# Fitting a minibinder to the strands and loops of a cupin

The surface covered by this binder was a patch of strands and loops on a cupin domain-containing protein from Derxia, where small and hydrophobic residues lay among charged ones.

Target sequence: MPDTFPDLFWTSASNPASGWTPLRYTLDGAEHEFGEYTLLRERGSEGSVLQVGVWRCDKLGDTPFASEDGDETFLLLEGELLITEVASGRRHHYRAGDICTWTKGTRTVWTLTVPVRKMFVIADPAPVSP

Starting minibinder, 75 residues: MRDSEAYEEAVRVLRDWFGFSDESLARLESYDDDELDDMFDRAADMAKEFAEDDGDPKARRAYEALERYLESRGR

The predicted pose of the binder on its target:
Amino acid sequence: MPDTFPDLFWTSASNPASGWTPLRYTLDGAEHEFGEYTLLRERGSEGSVLQVGVWRCDKLGDTPFASEDGDETFLLLEGELLITEVASGRRHHYRAGDICTWTKGTRTVWTLTVPVRKMFVIADPAPVSP
Amino acid sequence: MRDSEAYEEAVRVLRDWFGFSDESLARLESYDDDELDDMFDRAADMAKEFAEDDGDPKARRAYEALERYLESRGR
């Protein structure tokens, strides 16, 4: 049977397996373009959301962002990043080597001081039966 | 100048502290000098926050190297 989820191998974050796609979204009625990504995987073996890829961004300053496709975990590969939770004002600092995990739909502001690159996993797990 | 010893030290901070690849360092060639200096100024501010929050001597050395570069630029 054909495999519906192609396997890709990466040797480094600086050598992506495919072309880059601008990350575009609407948040609170405003359109944003916030870096670009490439996907290695889009779905889990049973069809759930499981996105794995690399994101890079040269846009310095503050950008509002929310992960609407699922819960996101990322490893920051290059740079530094401040993520501020909109509701609480809580600030989270990351530099290369740090891991962040955050909940689907959380409203944040991302502050870049230098170009960044991250490897990310976005998952939307199936409901658990009672 | 991008050939100065101070600039070479700042680039080593980008590589060693910020983890920049050779590809990412090459992309900086598209910045004009003011854009580059503004980037390093912001990066120094955040490296200072890391040094103050964690007491990490590597963060302090990164901050100090970036400040030396900025001073060499008259900033």

At the outset, binder F18 and F20 rested against target V114, while S21 and S24 hydrogen-bonded to target E78. The binder's second helix faced target R56, D58 and R117, and its third ran from target L60 past T113 to H93.

All structures and binding outcomes here came from prediction, and none was measured. Each step edited the best binder so far, called the template.

## The first helix and its loop

Step 1 changed the binder by G19->F/S21->N/F50->Q, with essentially no net effect on predicted binding. The pose shifted, and F19 in the loop settled against target V114. However, N21 lost the serine's hydrogen bonds to target E78, and Q50 in the third helix let go of target H93. Gains and losses may have cancelled, and the template stayed.

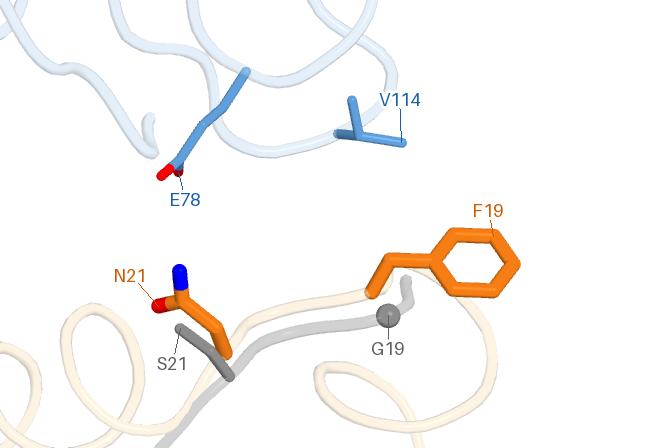
G19->F/S21->N near target E78 and V114, with the old binder laid onto the new pose, old side chains in gray, new ones in orange and target residues in blue. Throughout, dashed lines are the polar contacts of just the one model drawn; the text counts only contacts that most of the models share.

In step 2, the binder bearing F18->Y was predicted to engage the target more tightly than the template. This first-helix residue kept its backbone hydrogen bond to target G79 and its packing against target G79, E80 and V114. The added hydroxyl plausibly supplied the new hydrogen bond to target E80 without disturbing the ring's fit. Although binder E23 lost its salt bridges to target R56 and R117, this became the template.

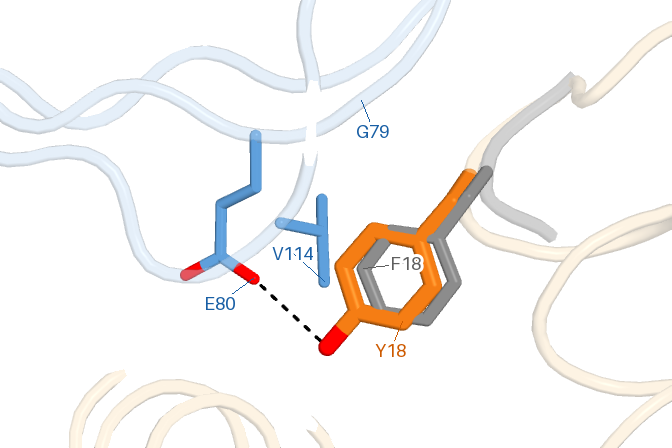
F18->Y beside target G79, E80 and V114.

Step 3 tried Y18->R, and the computed verdict was a severely impaired binder. No reliable pose emerged. Arginine might have paired with target E80, but a flexible, charged chain was probably a poor substitute for a ring lying against target G79 and V114.

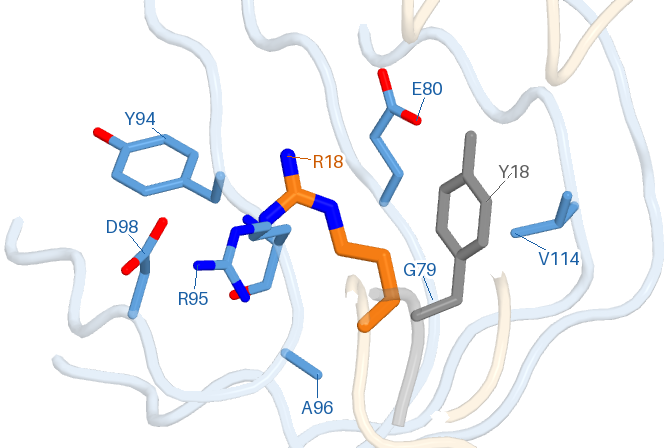
Y18->R laid onto the template's pose, near target G79, E80, R95 and V114.

## Around the rim

When step 4 applied W17->A/E23->T/E49->W, predicted binding went down. A17 in the first helix gave up the tryptophan's packing against target R95, and W49 in the third traded a salt bridge with target R91 for contact with target H93. Position 23 only grazed the target before and after. Binder D56 gained a salt bridge to target R95, but the set was dropped, with no single edit identifiable as the cause.

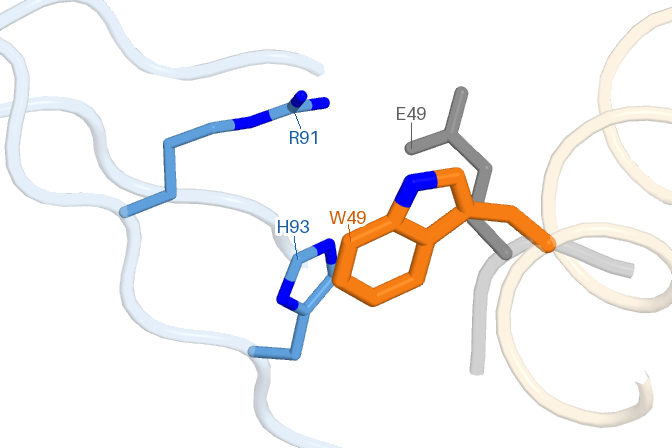
E49->W beside target R91 and H93.

Step 5 changed the second helix by S24->K, and a large predicted impairment followed. The serine had hydrogen-bonded to target E78, whereas the lysine variant had no dependable pose. Despite its complementary charge, lysine may have been too long for the space.

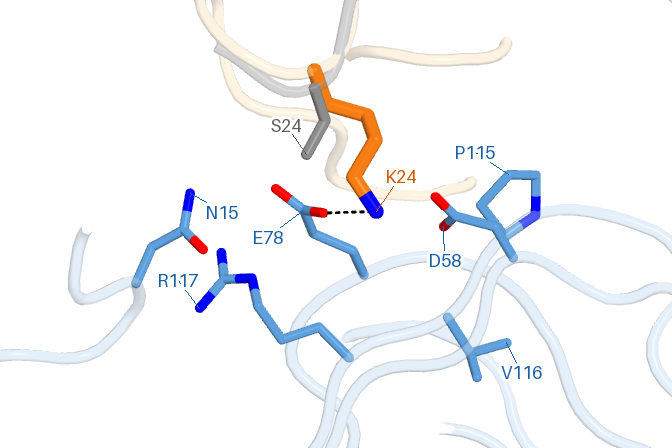
S24->K among target D58, E78, P115 and R117.

With F50->R in step 6, the binder was expected to hold the target more tightly than the template did. The phenylalanine had rested on target H93. Arginine instead formed a salt bridge with target E80, though it also came near the like charge of target R95. Elsewhere, binder W17 gained a backbone hydrogen bond to target R95 and E23 regained its bridge to target R117, while Y18 lost its hydrogen bond to target E80. A charged side chain seemed to suit this polar edge, and the edit was carried forward.

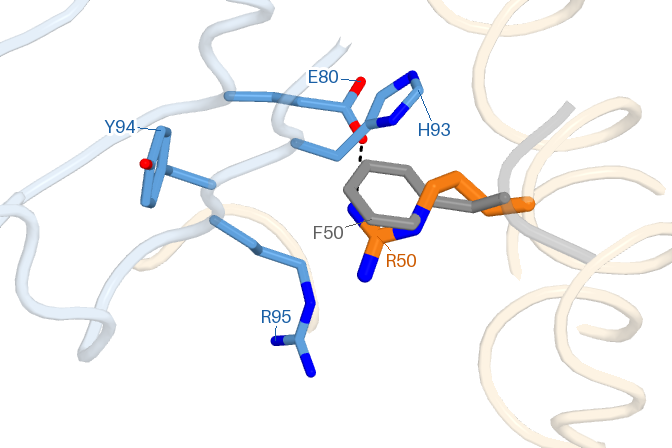
F50->R near target E80, H93 and R95.

Step 7, R27->W in the second helix, yielded a much weaker binder in the prediction. The arginine had bridged to target D58, despite sitting close to target R56 and R117. Tryptophan lay against target P115, but could not replace that charge pair, and binder E23 lost its bridge to target R117. The electrostatic losses probably outweighed the new packing.

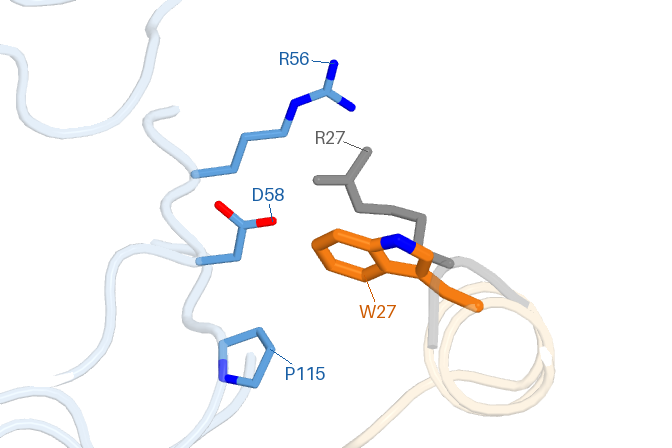
R27->W near target R56, D58 and P115.

## The third helix and the neighboring aromatics

Applying L14->F/S21->V/R42->E in step 8 sent predicted binding sharply down. L14 in the first helix had only brushed target V114, S21 had hydrogen-bonded to target E78, and R42 in the third helix had lain against target L60 and T113. Valine lacked the serine's hydroxyl and glutamate reversed the arginine's charge, but with three edits and no trustworthy pose, the blame could not be divided.

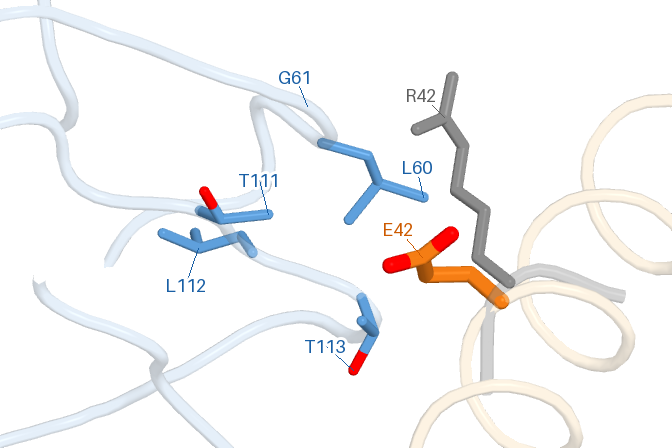
R42->E laid onto the template's pose, near target L60, T111 and T113.

Step 9 made the single change R42->G, which impaired computed binding. Glycine lost the contact with target L60 and scarcely reached target T113. The long stem of arginine had apparently been useful packing material, and glycine may also have loosened the helix.

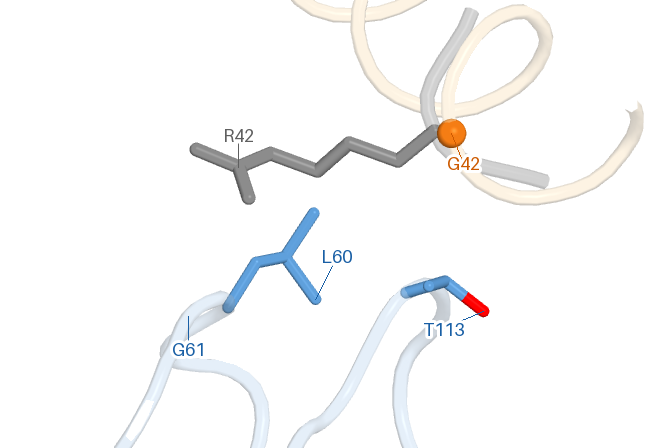
R42->G beside target L60, G61 and T113.

The binder carrying Y18->A in step 10 was predicted to engage far less tightly than the template. It had no convincing pose. Alanine could in principle make the same backbone hydrogen bond to target G79, so the result suggested that the ring's packing was needed as well.

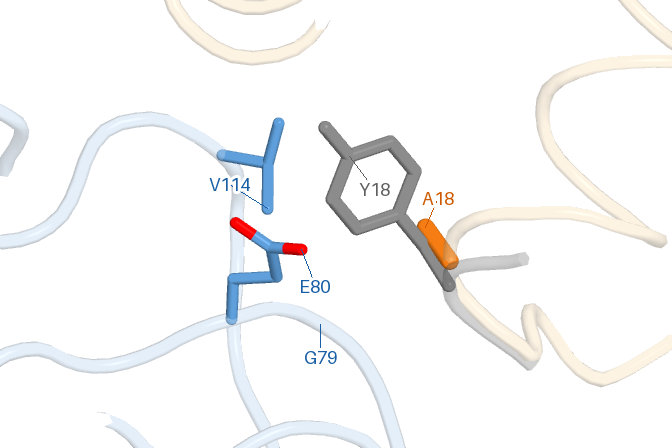
Y18->A beside target G79, E80 and V114.

For step 11, F20->L, the modelled verdict was a greatly impaired binder. The loop phenylalanine had sat against target V114 and P115, while leucine only skimmed them, along with target E78 and G79. Hydrophobicity alone seemed insufficient without the ring's reach and flat face.

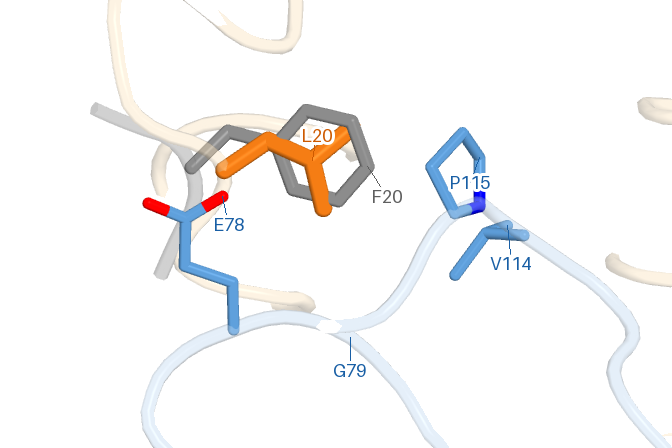
F20->L near target E78, G79, V114 and P115.

When step 12 applied R42->E alone, predicted binding fell. Glutamate kept contact with target T113 but, like glycine, lost target L60, again suggesting that length mattered. The drop was smaller than in step 8, so L14->F, S21->V or both had probably added to that earlier loss.

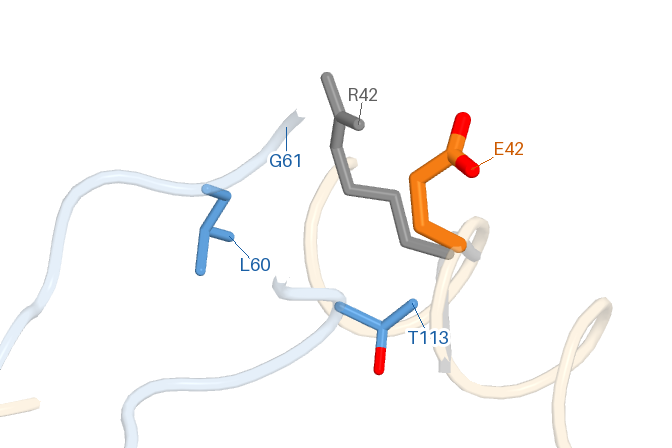
R42->E beside target L60, G61 and T113.

Step 13 changed the binder by Y18->W, and the prediction was a large impairment. No credible pose was found. Tryptophan was aromatic too, but its double ring may not have fitted against target G79, E80 and V114 as the single rings of phenylalanine and tyrosine had.

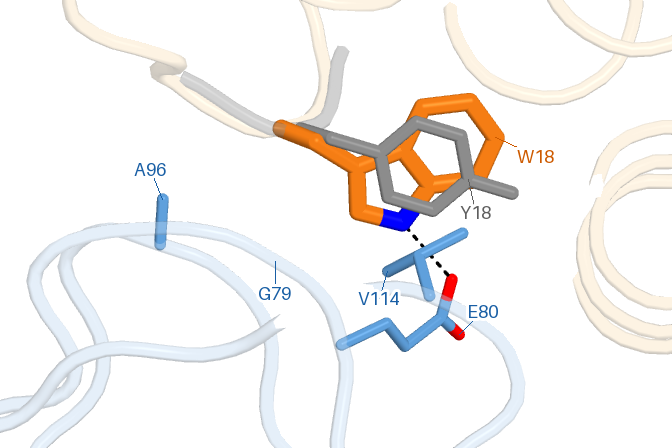
Y18->W among target G79, E80, A96 and V114.

## Across the face, from target A96 to D58

In step 14, the binder bearing G19->V/M39->A/D54->E was predicted to grip more tightly than the template. V19 rested on target A96, which the glycine had hardly reached. In the third helix, M39 had covered target L60, V114 and P115, whereas A39 met target T113. Position 54 made no lasting contact in either form.

Binder Y18, F20 and S24 gained packing against target R95, G79 and P115, respectively. Meanwhile, binder M46 left target T113, and E49 and R50 lost their bridges to target R91 and E80. The binder may have reseated more snugly, though no one edit could be credited. All three entered the template.

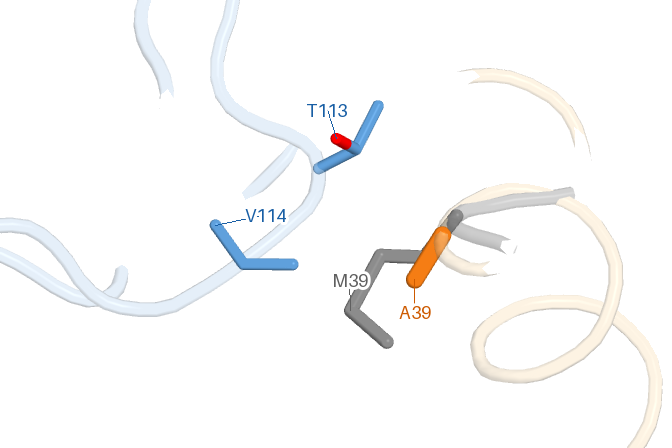
M39->A near target T113 and V114, with the old binder laid onto the new pose.

Step 15 tried Y18->R on this template, and the computed verdict was a badly impaired binder. The tyrosine had by now added target R95 to its contacts, and the arginine variant again lacked a reliable pose. The need for a ring appeared to have survived the changes around it.

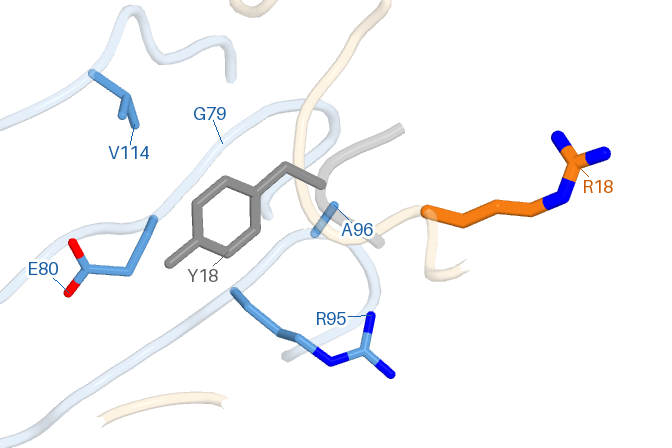
Y18->R laid onto the template's pose, near target G79, E80, R95 and V114.

With R27->W applied in step 16, predicted binding went down, though less steeply than in step 7. Tryptophan now lay against target R56, D58 and P115, but the arginine's salt bridge to target D58 was again gone. Broader packing may have partly compensated.

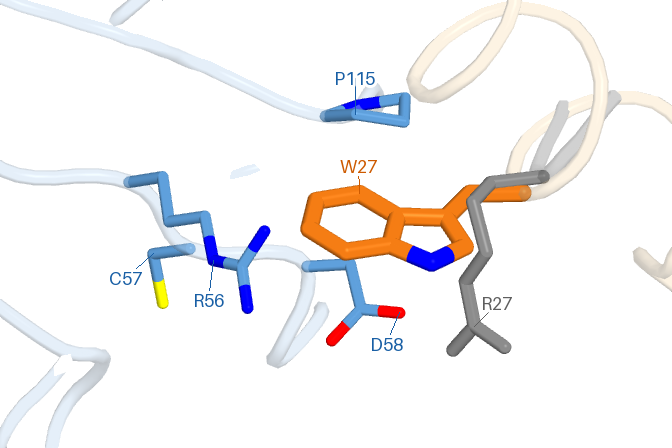
R27->W near target R56, D58 and P115.

Step 17 changed the binder by M46->L/P57->E/A62->K, and predicted binding was heavily impaired. M46 in the third helix had stretched across target E80, H93, Y94 and R95, while branched leucine met only target L82 and H93. In the fourth helix, position 57 still had no steady contact, and K62 gained a salt bridge to target E80.

Binder Y18, R27 and Y31 also gained contacts, but W17 lost its backbone hydrogen bond to target R95, and F20 and S24 lost the packing added in step 14. Losing methionine's reach was one possible cause, although the edits were not tested separately.

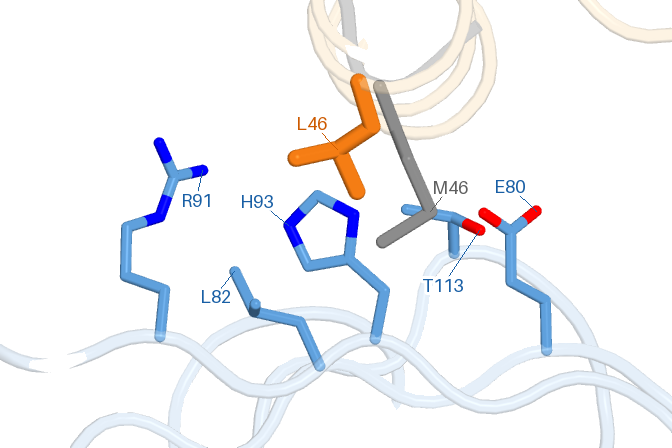
M46->L near target E80, L82 and H93, with the old binder laid onto the new pose.

## What this surface asked of a binder

The best design came from step 14 and carried F18->Y/G19->V/M39->A/F50->R/D54->E. Its interface was modelled with confidence, and its predicted binding was far better than the starting binder's.

Final sequence: MRDSEAYEEAVRVLRDWYVFSDESLARLESYDDDELDDAFDRAADMAKERAEDEGDPKARRAYEALERYLESRGR

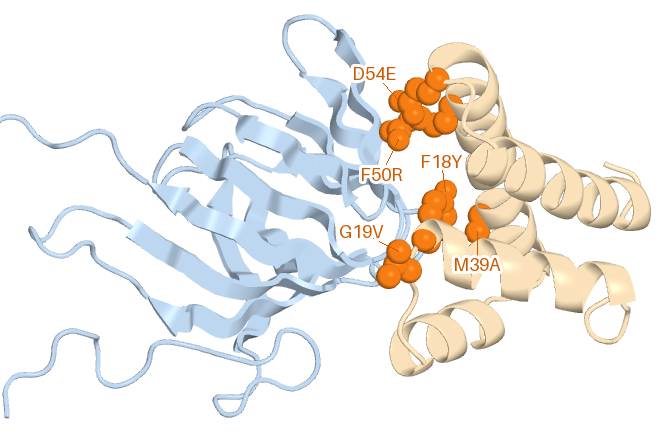
The final complex, with the target in pale blue, the binder in pale orange and side chains that differ from the start as orange spheres.

The predictions favored two aromatic anchors on the binder: a single ring at 18, preferably tyrosine, against target G79 and E80, and phenylalanine at 20 against target V114 and P115. Beside them, a small serine at 24 hydrogen-bonded to target E78. S21 did too, though its importance was never isolated.

Around that center, the predictions favored arginine at binder positions 27, 42 and 50, which in the final model formed salt bridges with target D58, E80 and D98, respectively. Binder W17, V19, A39 and M46 supplied further packing, but their support came only from combined edits.

The choices to avoid were arginine, alanine or tryptophan at binder position 18, leucine at 20, lysine at 24, tryptophan at 27, and glycine or glutamate at 42. In these models, the target favored closely fitting rings at the center and long, positively charged side chains toward its acidic residues.